# Fitting a minibinder to the flagellar chaperone FliS

The site on FliS, a flagellar secretion chaperone from a Nitrospirota bacterium, posed a problem of mixed chemistry. Hydrophobic helix faces lay among charged side chains and loops with exposed backbone groups. A binder had to cover the oily patches while paying for any water it stripped from polar atoms. All structures and binding outcomes described here were computed, and none was measured.

Target sequence: MLSYTTATQAYRTMEATTSHPLDLVIMLYDGAVGFMSKARAAIDSGNIADKSRYLSKSVAIIEELLKSLNPDVDSEVTANLQELYLYLMKELTEINLTSDAERLDRAVRIVTTLRDAWKEVRAQEKNRTTVSSP

Starting minibinder, 88 residues: MSELEKLKELIESAIKGGEISKEDFSKIIEEAKKYVANNKEDPKEFLAILLFLLFMAKELGDDELEDELEDVILAFYKSLRKENGSII

Folding the sequences together gives this model.
């Protein structure tokens, strides 16, 4: 019953862990990277339907992240994120039309870099209780 | 019984049964979707449950469950933004 013991311990750990708003944002980034990676595999296998499905799911995530930016926060970070999200939505739409694997690989690296930056902010927040503005 | 309580009972029952089957996971995901549709209770506790479910889907290596969970996560995010105009 190793699965039972492992699942019980994982559930209790997650329940005891205080969730943070950044956890949800990181989960969205993980989802976007995952969908783009599946789209990349679909391009390699010639599966046009899956490519289109996964790229559309990625765009939907990026669009929602864009919509949640606070325009009243006049920070360099917010402006850079807005520009980047607009670029990614346009780029992913063009990749869907062209099946350009190299452009998709670049988009994956960009989103992964952002995700890792948010993970670092989250890790620092846990350790020092200091929060960096997104 | 609240949607969050139903969800927690489904998870605890599945864990007690030894391991979480794909069928159990599907029932849990459907209940999570009901929670998102109603938006009635402690969203921080629901976020912790989503973290757990995503961890378990990855441990099972089930791409379909991961995809479905990511759709639920996005729907949850949308519902929070629309209702409160805020990110958690």
């Amino acid at each position: 019953m190793l699965s039972y013991t492992t699942a019980t311990q994982a559930y209790r750990t997650m329940e005891a862990t205080t969730s943070h708003p950044l956890d949800l944002v990181i989960m969205l980034y993980d989802g976007a990277v995952g969908f783009m990676s599946k789209a990349r595999a679909a391009i390699d296998s010639g599966n046009i339907a899956d490519k289109s499905r996964y790229l559309s799911k990625s765009v939907a995530i990026i669009e929602e992240l864009l919509k949640s930016l606070n325009p009243d926060v006049d920070s360099e970070v917010t402006a850079n994120l807005q520009e980047l999200y607009l670029y990614l939505m346009k780029e992913l739409t063009e990749i869907n039309l062209t099946s350009d694997a190299e452009r998709l690989d670049r988009a994956v690296r960009i989103v992964t870099t952002l995700r890792d930056a948010w993970k670092e902010v989250r890790a620092q927040e846990k350790n020092r209780t200091t929060v960096s503005s997104p | 019984m609240s949607e969050l309580e139903k969800l927690k009972e489904l998870i605890e029952s599945a864990i007690k049964g030894g391991e979480i089957s794909k069928e159990d996971f599907s029932k849990i995901i459907e209940e999570a979707k009901k929670y998102v549709a109603n938006n009635k209770e402690d969203p921080k506790e629901f976020l912790a449950i989503l973290l757990f479910l995503l961890f378990m889907a990855k441990e099972l290596g089930d791409d379909e469950l991961e995809d479905e969970l990511e759709d639920v996560i996005l729907a949850f995010y949308k519902s929070l933004r629309k209702e409160n105009g805020s990110i958690i």

Each trial made substitutions in the incumbent, the best design up to that point, and was compared with it.

## Helix 3, helix 4 and the binder's tail

Trial 1 tested K44E, and there was reason to expect binding neither stronger nor weaker. This helix 3 residue hydrogen-bonded to target S19 through its own backbone, both before and after. A backbone bond needs no particular side chain, which may explain why reversing the charge mattered little. The starting design remained the incumbent.

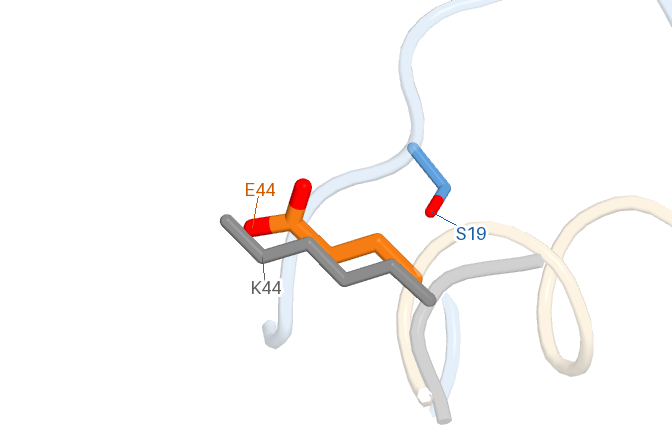
K44E beside target S19, with the old side chain gray, the new one orange and target residues blue. Here and below, any dashes link polar atoms that lie close in one sampled model; the text goes by what most predictions agree on, which may be fewer bonds.

In trial 2, with L47Q applied, predicted binding was enhanced. The leucine, on helix 3, had rested against target S19, L24 and M27. Glutamine gave up M27, kept S19 and L24, and added a hydrogen bond to the backbone of target H20. Its amide probably suited this boundary between helix and loop by satisfying a polar group that leucine could only cover. Q47 was carried forward.

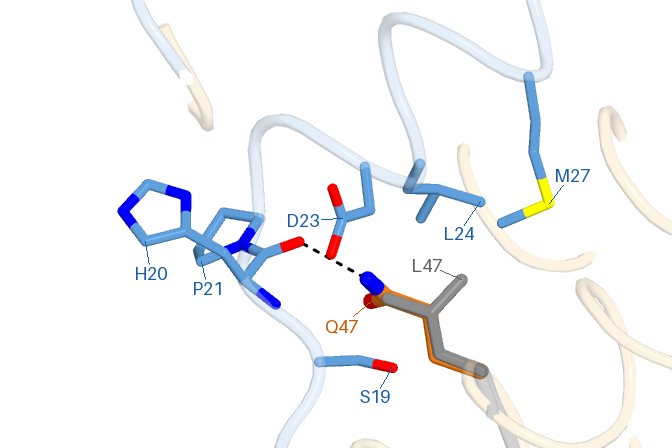
L47Q with target S19, H20, L24 and M27.

The trial 3 variant, A48N with E70Y, probably bound better, according to the prediction. On helix 3, alanine had only grazed target M14 and S19, whereas asparagine lay against them and hydrogen-bonded to the backbone of target T17. On helix 4, tyrosine kept the glutamate's contacts with target G31 and F35 and reached D30. A ring can cover the flat surface a glycine leaves, and it brings no negative charge near D30. Either substitution might have supplied the gain, and both entered the incumbent.

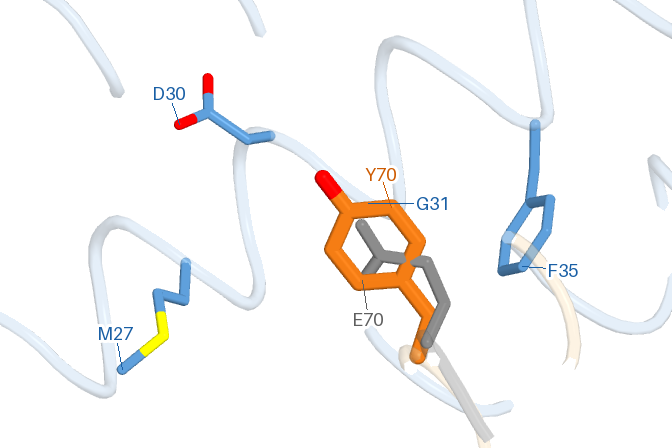
E70Y with target D30, G31 and F35.

Adding S86P in trial 4 was expected to make binding no different. In the binder's tail, serine had hydrogen-bonded to the backbone of target S68 and N70. Proline lost that bonding and lay against target L69 and N70, apparently an even exchange. It was not retained here.

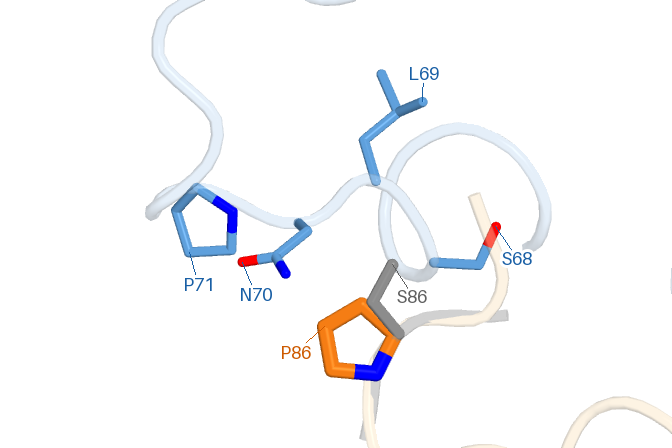
S86P with target S68, L69, N70 and P71.

Trial 5 tested Q47W, and there was reason to expect much weaker binding. Tryptophan spread across target S19, H20, P21 and L24 but lost the hydrogen bond to the H20 backbone, while binder N48 lost touch with S19. Since the smaller leucine had lacked that bond too, the large penalty probably also reflected a bulky ring crowding the loop. Q47 stayed.

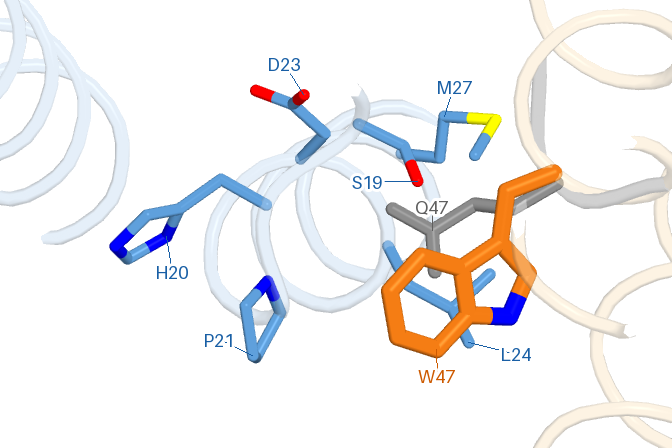
Q47W with target S19, H20, P21 and L24.

In trial 6, with L51K and S86P applied, modelled binding was maintained. Lysine on helix 3 preserved the leucine's contact with target M27, reached M14 and formed a salt bridge with D23. Proline again traded hydrogen bonding for contact with target L69 and N70. The new ion pair brought no evident benefit, perhaps because it only repaid the cost of dehydrating the charges. The incumbent was unchanged.

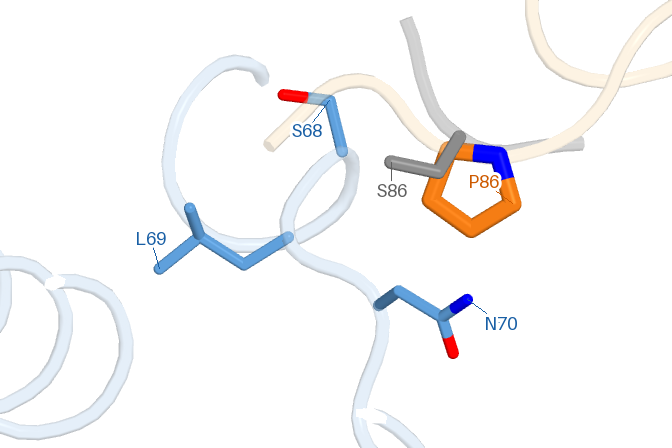
S86P with target S68, L69 and N70.

The I88V variant of trial 7 was predicted to bind about equally. The binder's terminal isoleucine had leaned on target V25 and W118, whereas valine merely brushed target S68, L69 and N70. That hydrophobic contact at the chain's end thus seemed dispensable, although the incumbent kept I88.

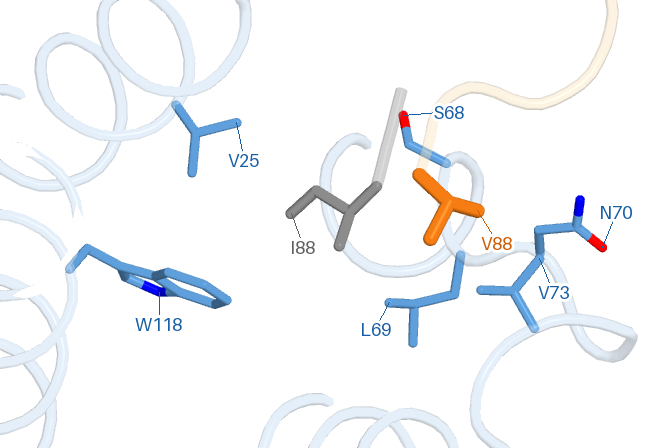
I88V with target V25, S68, L69, N70 and W118.

Adding M56E, Y77A and S86P in trial 8 was expected to make binding tighter. On helix 3, glutamate kept the methionine's contact with target A7 but lost L2. On helix 4, alanine still met target L24, L28 and E64, giving up the tyrosine's contact with L65 and hydrogen bond to S68. Proline now lay along target S68 through P71, and binder E12 gained a salt bridge with target R12.

Removing the ring may have let helix 4 and the tail settle more closely. S86P alone had been neutral, but no substitution could be individually credited. All three were carried forward.

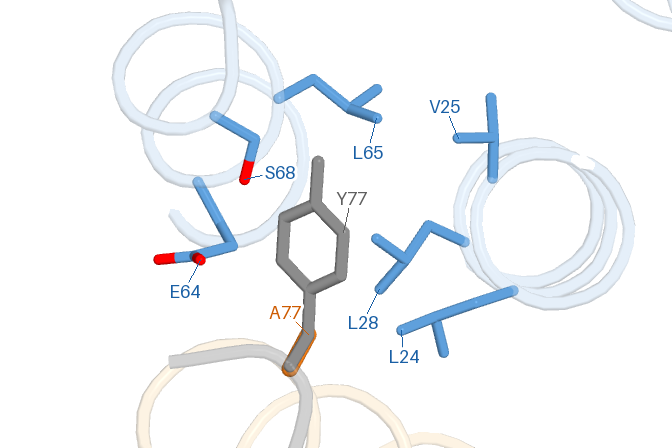
Y77A with target L24, L28, E64, L65 and S68.

## The surfaces around target M27 and Y11

Trial 9 tested L51A, and there was reason to expect no real change in binding. Leucine had covered target D23 and M27, while alanine touched T18 instead. Binder L50, L54 and I73 also met M27 in the incumbent, which may have made the leucine expendable. Alanine offered no advantage and was dropped.

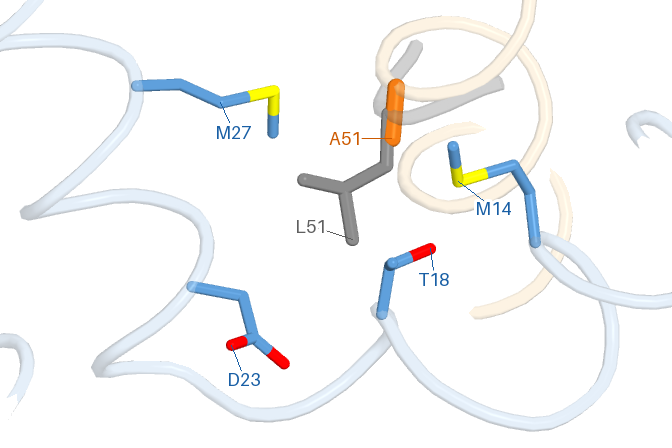
L51A with target T18, D23 and M27.

In trial 10, with L51I and Y70I applied, predicted binding held steady. I51 met target D23 and M27 just as leucine had. I70 kept target G31 and F35 but lost D30, which gained a salt bridge with binder K58. An aromatic ring at position 70 therefore appeared optional, at least in this combination. The incumbent stood.

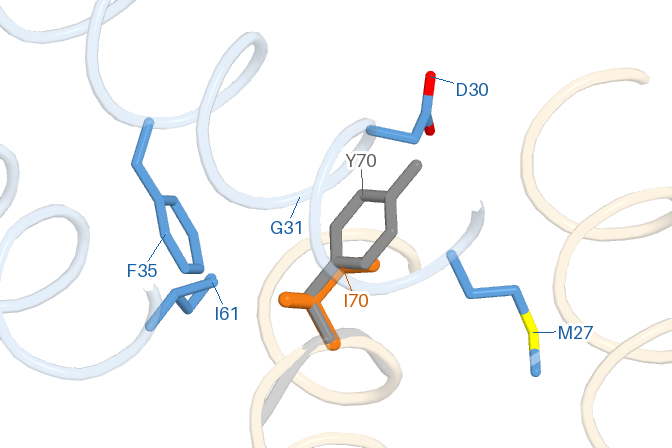
Y70I with target D30, G31 and F35.

The trial 11 variant, carrying K8I, E12Y and G18S, probably bound worse, as modelled. On helix 1, isoleucine made firmer contact with target Y11 than lysine had. Tyrosine, however, found no stable partner, forfeiting the glutamate's contact with Y11 and salt bridge to target R12. Serine in the following loop lost the glycine's backbone hydrogen bond to target A7, and binder I11 and I15 also shed contacts. The region seemed to have loosened, though the cause could not be isolated. None was kept.

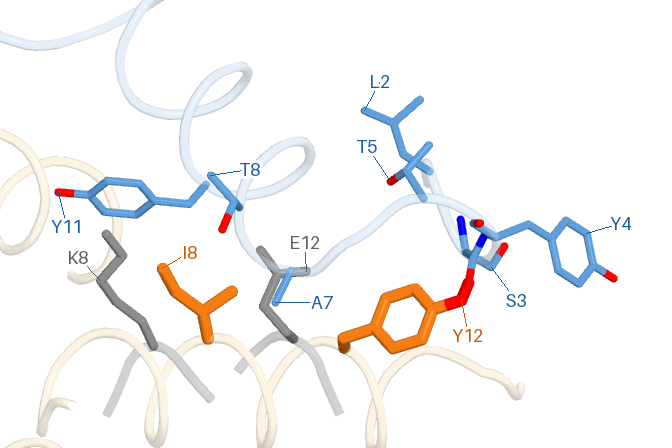
E12Y and K8I with target A7, T8 and Y11.

## Helix 4 and the target's helical face

Adding K8P and L74G in trial 12 was expected to make binding weaker. Position 8 scarcely reached target Y11 with either residue. L74 had nestled among target L28, A60, I61 and E64, and glycine left only faint contact with L28 and E64. Emptying that largely hydrophobic patch was a plausible cause, but proline and glycine can also destabilize the helices that hold them. Both were discarded.

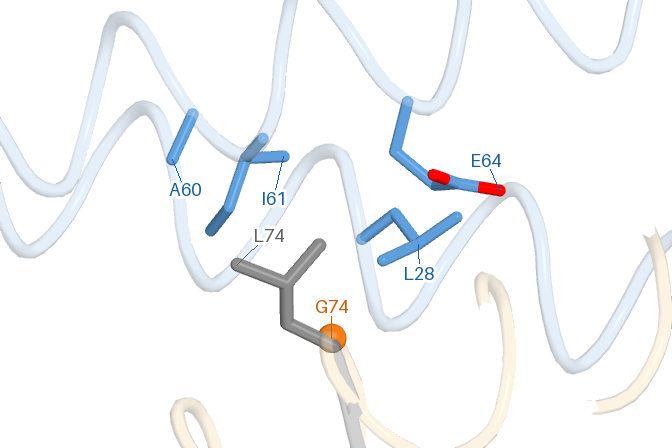
L74G with target L28, A60, I61 and E64.

Trial 13 tested D71V, and there was reason to expect binding of similar strength. Aspartate had formed a salt bridge with target K57, which valine hardly touched. Ion pairs exposed to water often contribute little, and this may have been such a pair. The incumbent retained D71.

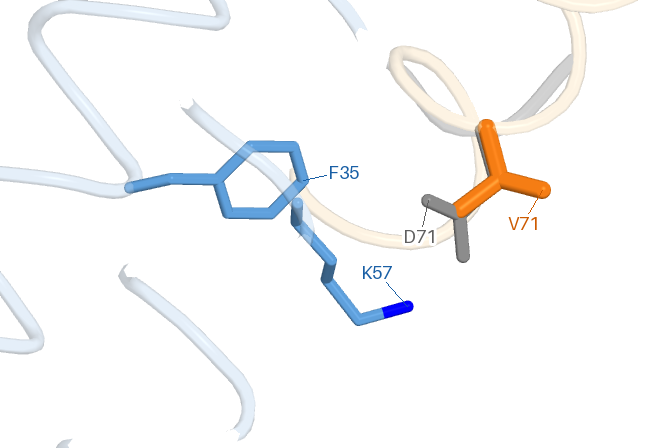
D71V with target F35 and K57.

In trial 14, with D67G and A77I applied, computed binding was reduced. D67 had lain against target F35, paired with K38 and hydrogen-bonded to Y54. Glycine lost nearly all of this, although binder D63 and E66 formed salt bridges with K38. Isoleucine touched the same target residues as alanine, while binder I73 and F76 lost contact with target L28 and L24, respectively. Either the missing aspartate or added bulk at position 77 might have unseated helix 4. Neither was carried forward.

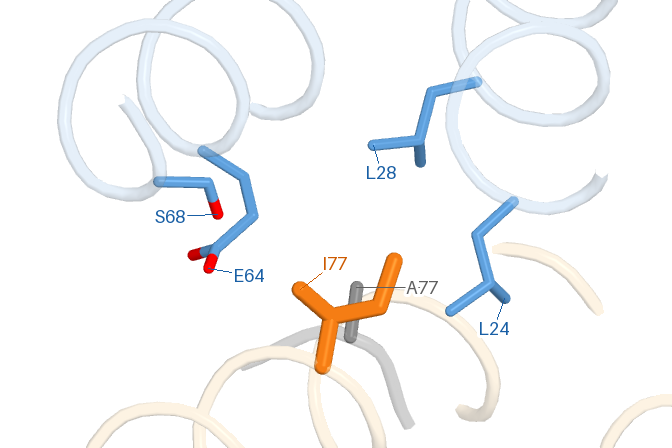
A77I with target L24, L28, E64 and S68.

## Helix 3 beside the target's loop, and outlying positions

The trial 15 variant, with N48E, Y70K and K78R, was predicted to bind worse. Glutamate lost target M14 and the T17 backbone bond, bonding to the S19 backbone instead. K70 kept target G31 and F35 but lost D30, and R78 met target E64 as lysine had. Placing charges at positions 48 and 70 may have been costly, but their effects were not separated. The incumbent remained.

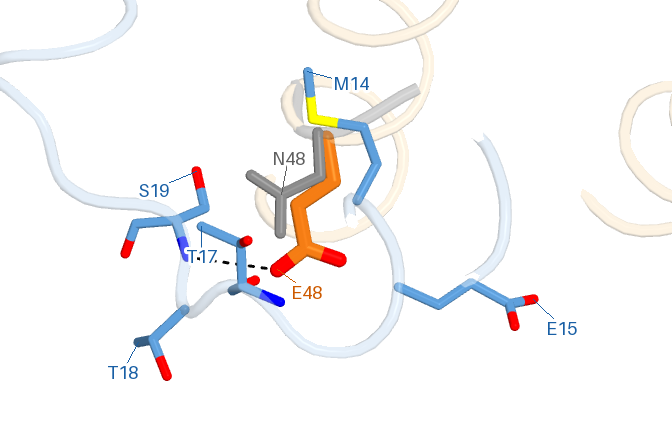
N48E with target M14, T17 and S19.

Adding N48G and P86A in trial 16 was expected to leave binding much the same. Glycine lost the bond to target T17 and only skimmed M14 and S19, while alanine had no lasting contact with the target. The contacts did not explain this tolerance, which cautioned against treating N48 or P86 as essential. Neither substitution was adopted.

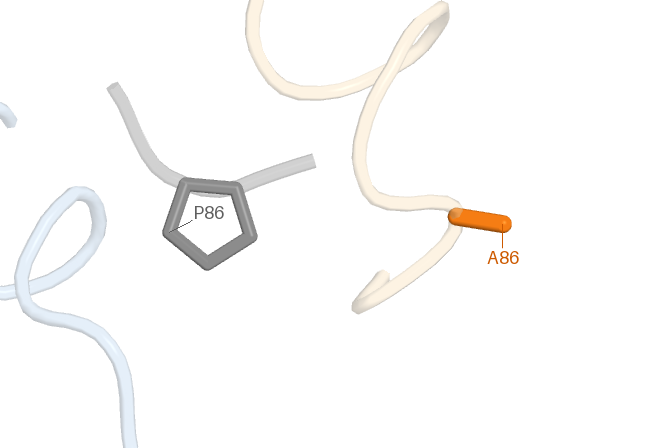
P86A, with the old binder laid onto the new pose and no target residue close enough to be drawn.

Trial 17 tested L51M, and there was reason to expect binding neither stronger nor weaker. Methionine covered target D23 and M27 as leucine had, consistent with the broad tolerance already seen at this position. L51 stayed.

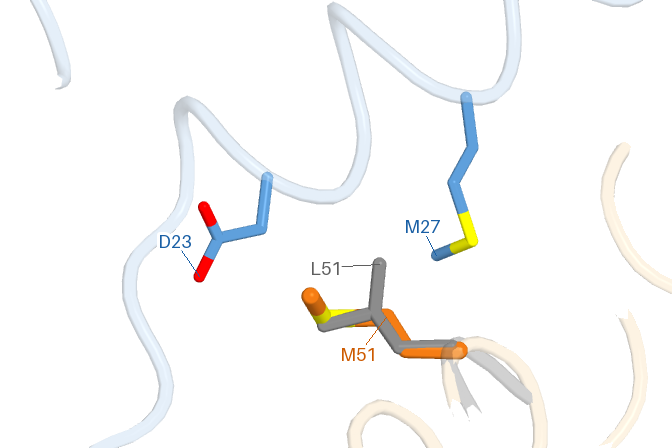
L51M with target D23 and M27.

In trial 18, with N48Q, D71W and I87M applied, modelled binding was maintained. Glutamine reproduced the asparagine's contacts, including the bond to the target T17 backbone. Tryptophan exchanged the salt bridge with target K57 for contact with K57 and A60. In the tail, methionine lost the isoleucine's backbone bond to target S68 and stayed only loosely beside it. The incumbent was not displaced.

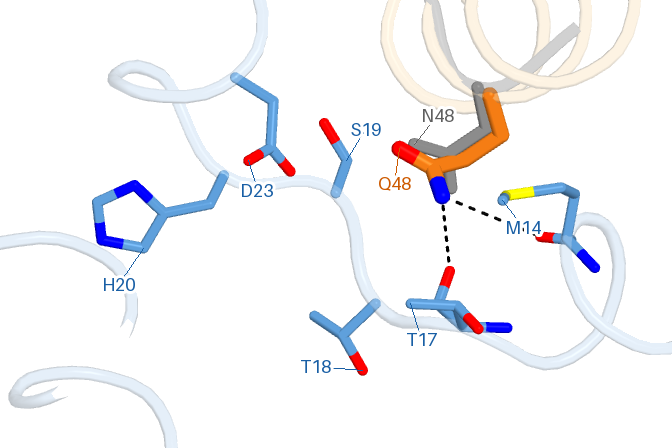
N48Q with target M14, T17 and S19.

## What the target asked of a binder

The best design came from trial 8 and carried L47Q, A48N, M56E, E70Y, Y77A and S86P. It was predicted to bind far better than the start, with a confidently modelled interface.

Its sequence: MSELEKLKELIESAIKGGEISKEDFSKIIEEAKKYVANNKEDPKEFQNILLFLLFEAKELGDDELEDELYDVILAFAKSLRKENGPII

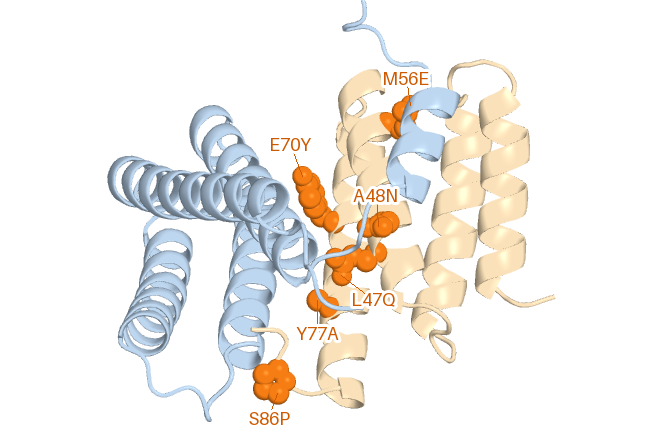
The whole final complex, with the target pale blue, the binder pale orange and side chains that differ from the start as orange spheres.

The clearest preference in the predictions was for glutamine at binder position 47, where its amide bonded to the target's loop at S19 and H20. Leucine was less favorable, and tryptophan much less so.

Evidence from combined substitutions was less certain. Along helix 4, the predictions favored leucine at 74 against target L28 and I61, aspartate at 67 beside target K38 and Y54, a small residue at 77, and tyrosine or isoleucine at 70 over target G31 and F35. They also favored an uncharged residue at 48, and keeping binder E12 and G18 against the target's first helix. Binder I11, I15 and F52 covered target Y11 but were never varied.

Binder positions 44, 51, 71, 86 and 88 tolerated the substitutions tried, so extra contacts or salt bridges were no guarantee of a predicted gain. The predictions argued against a bulky ring at 47 and, more tentatively, against glycine at 67 or 74, proline in helix 1, and charge at 48 or 70.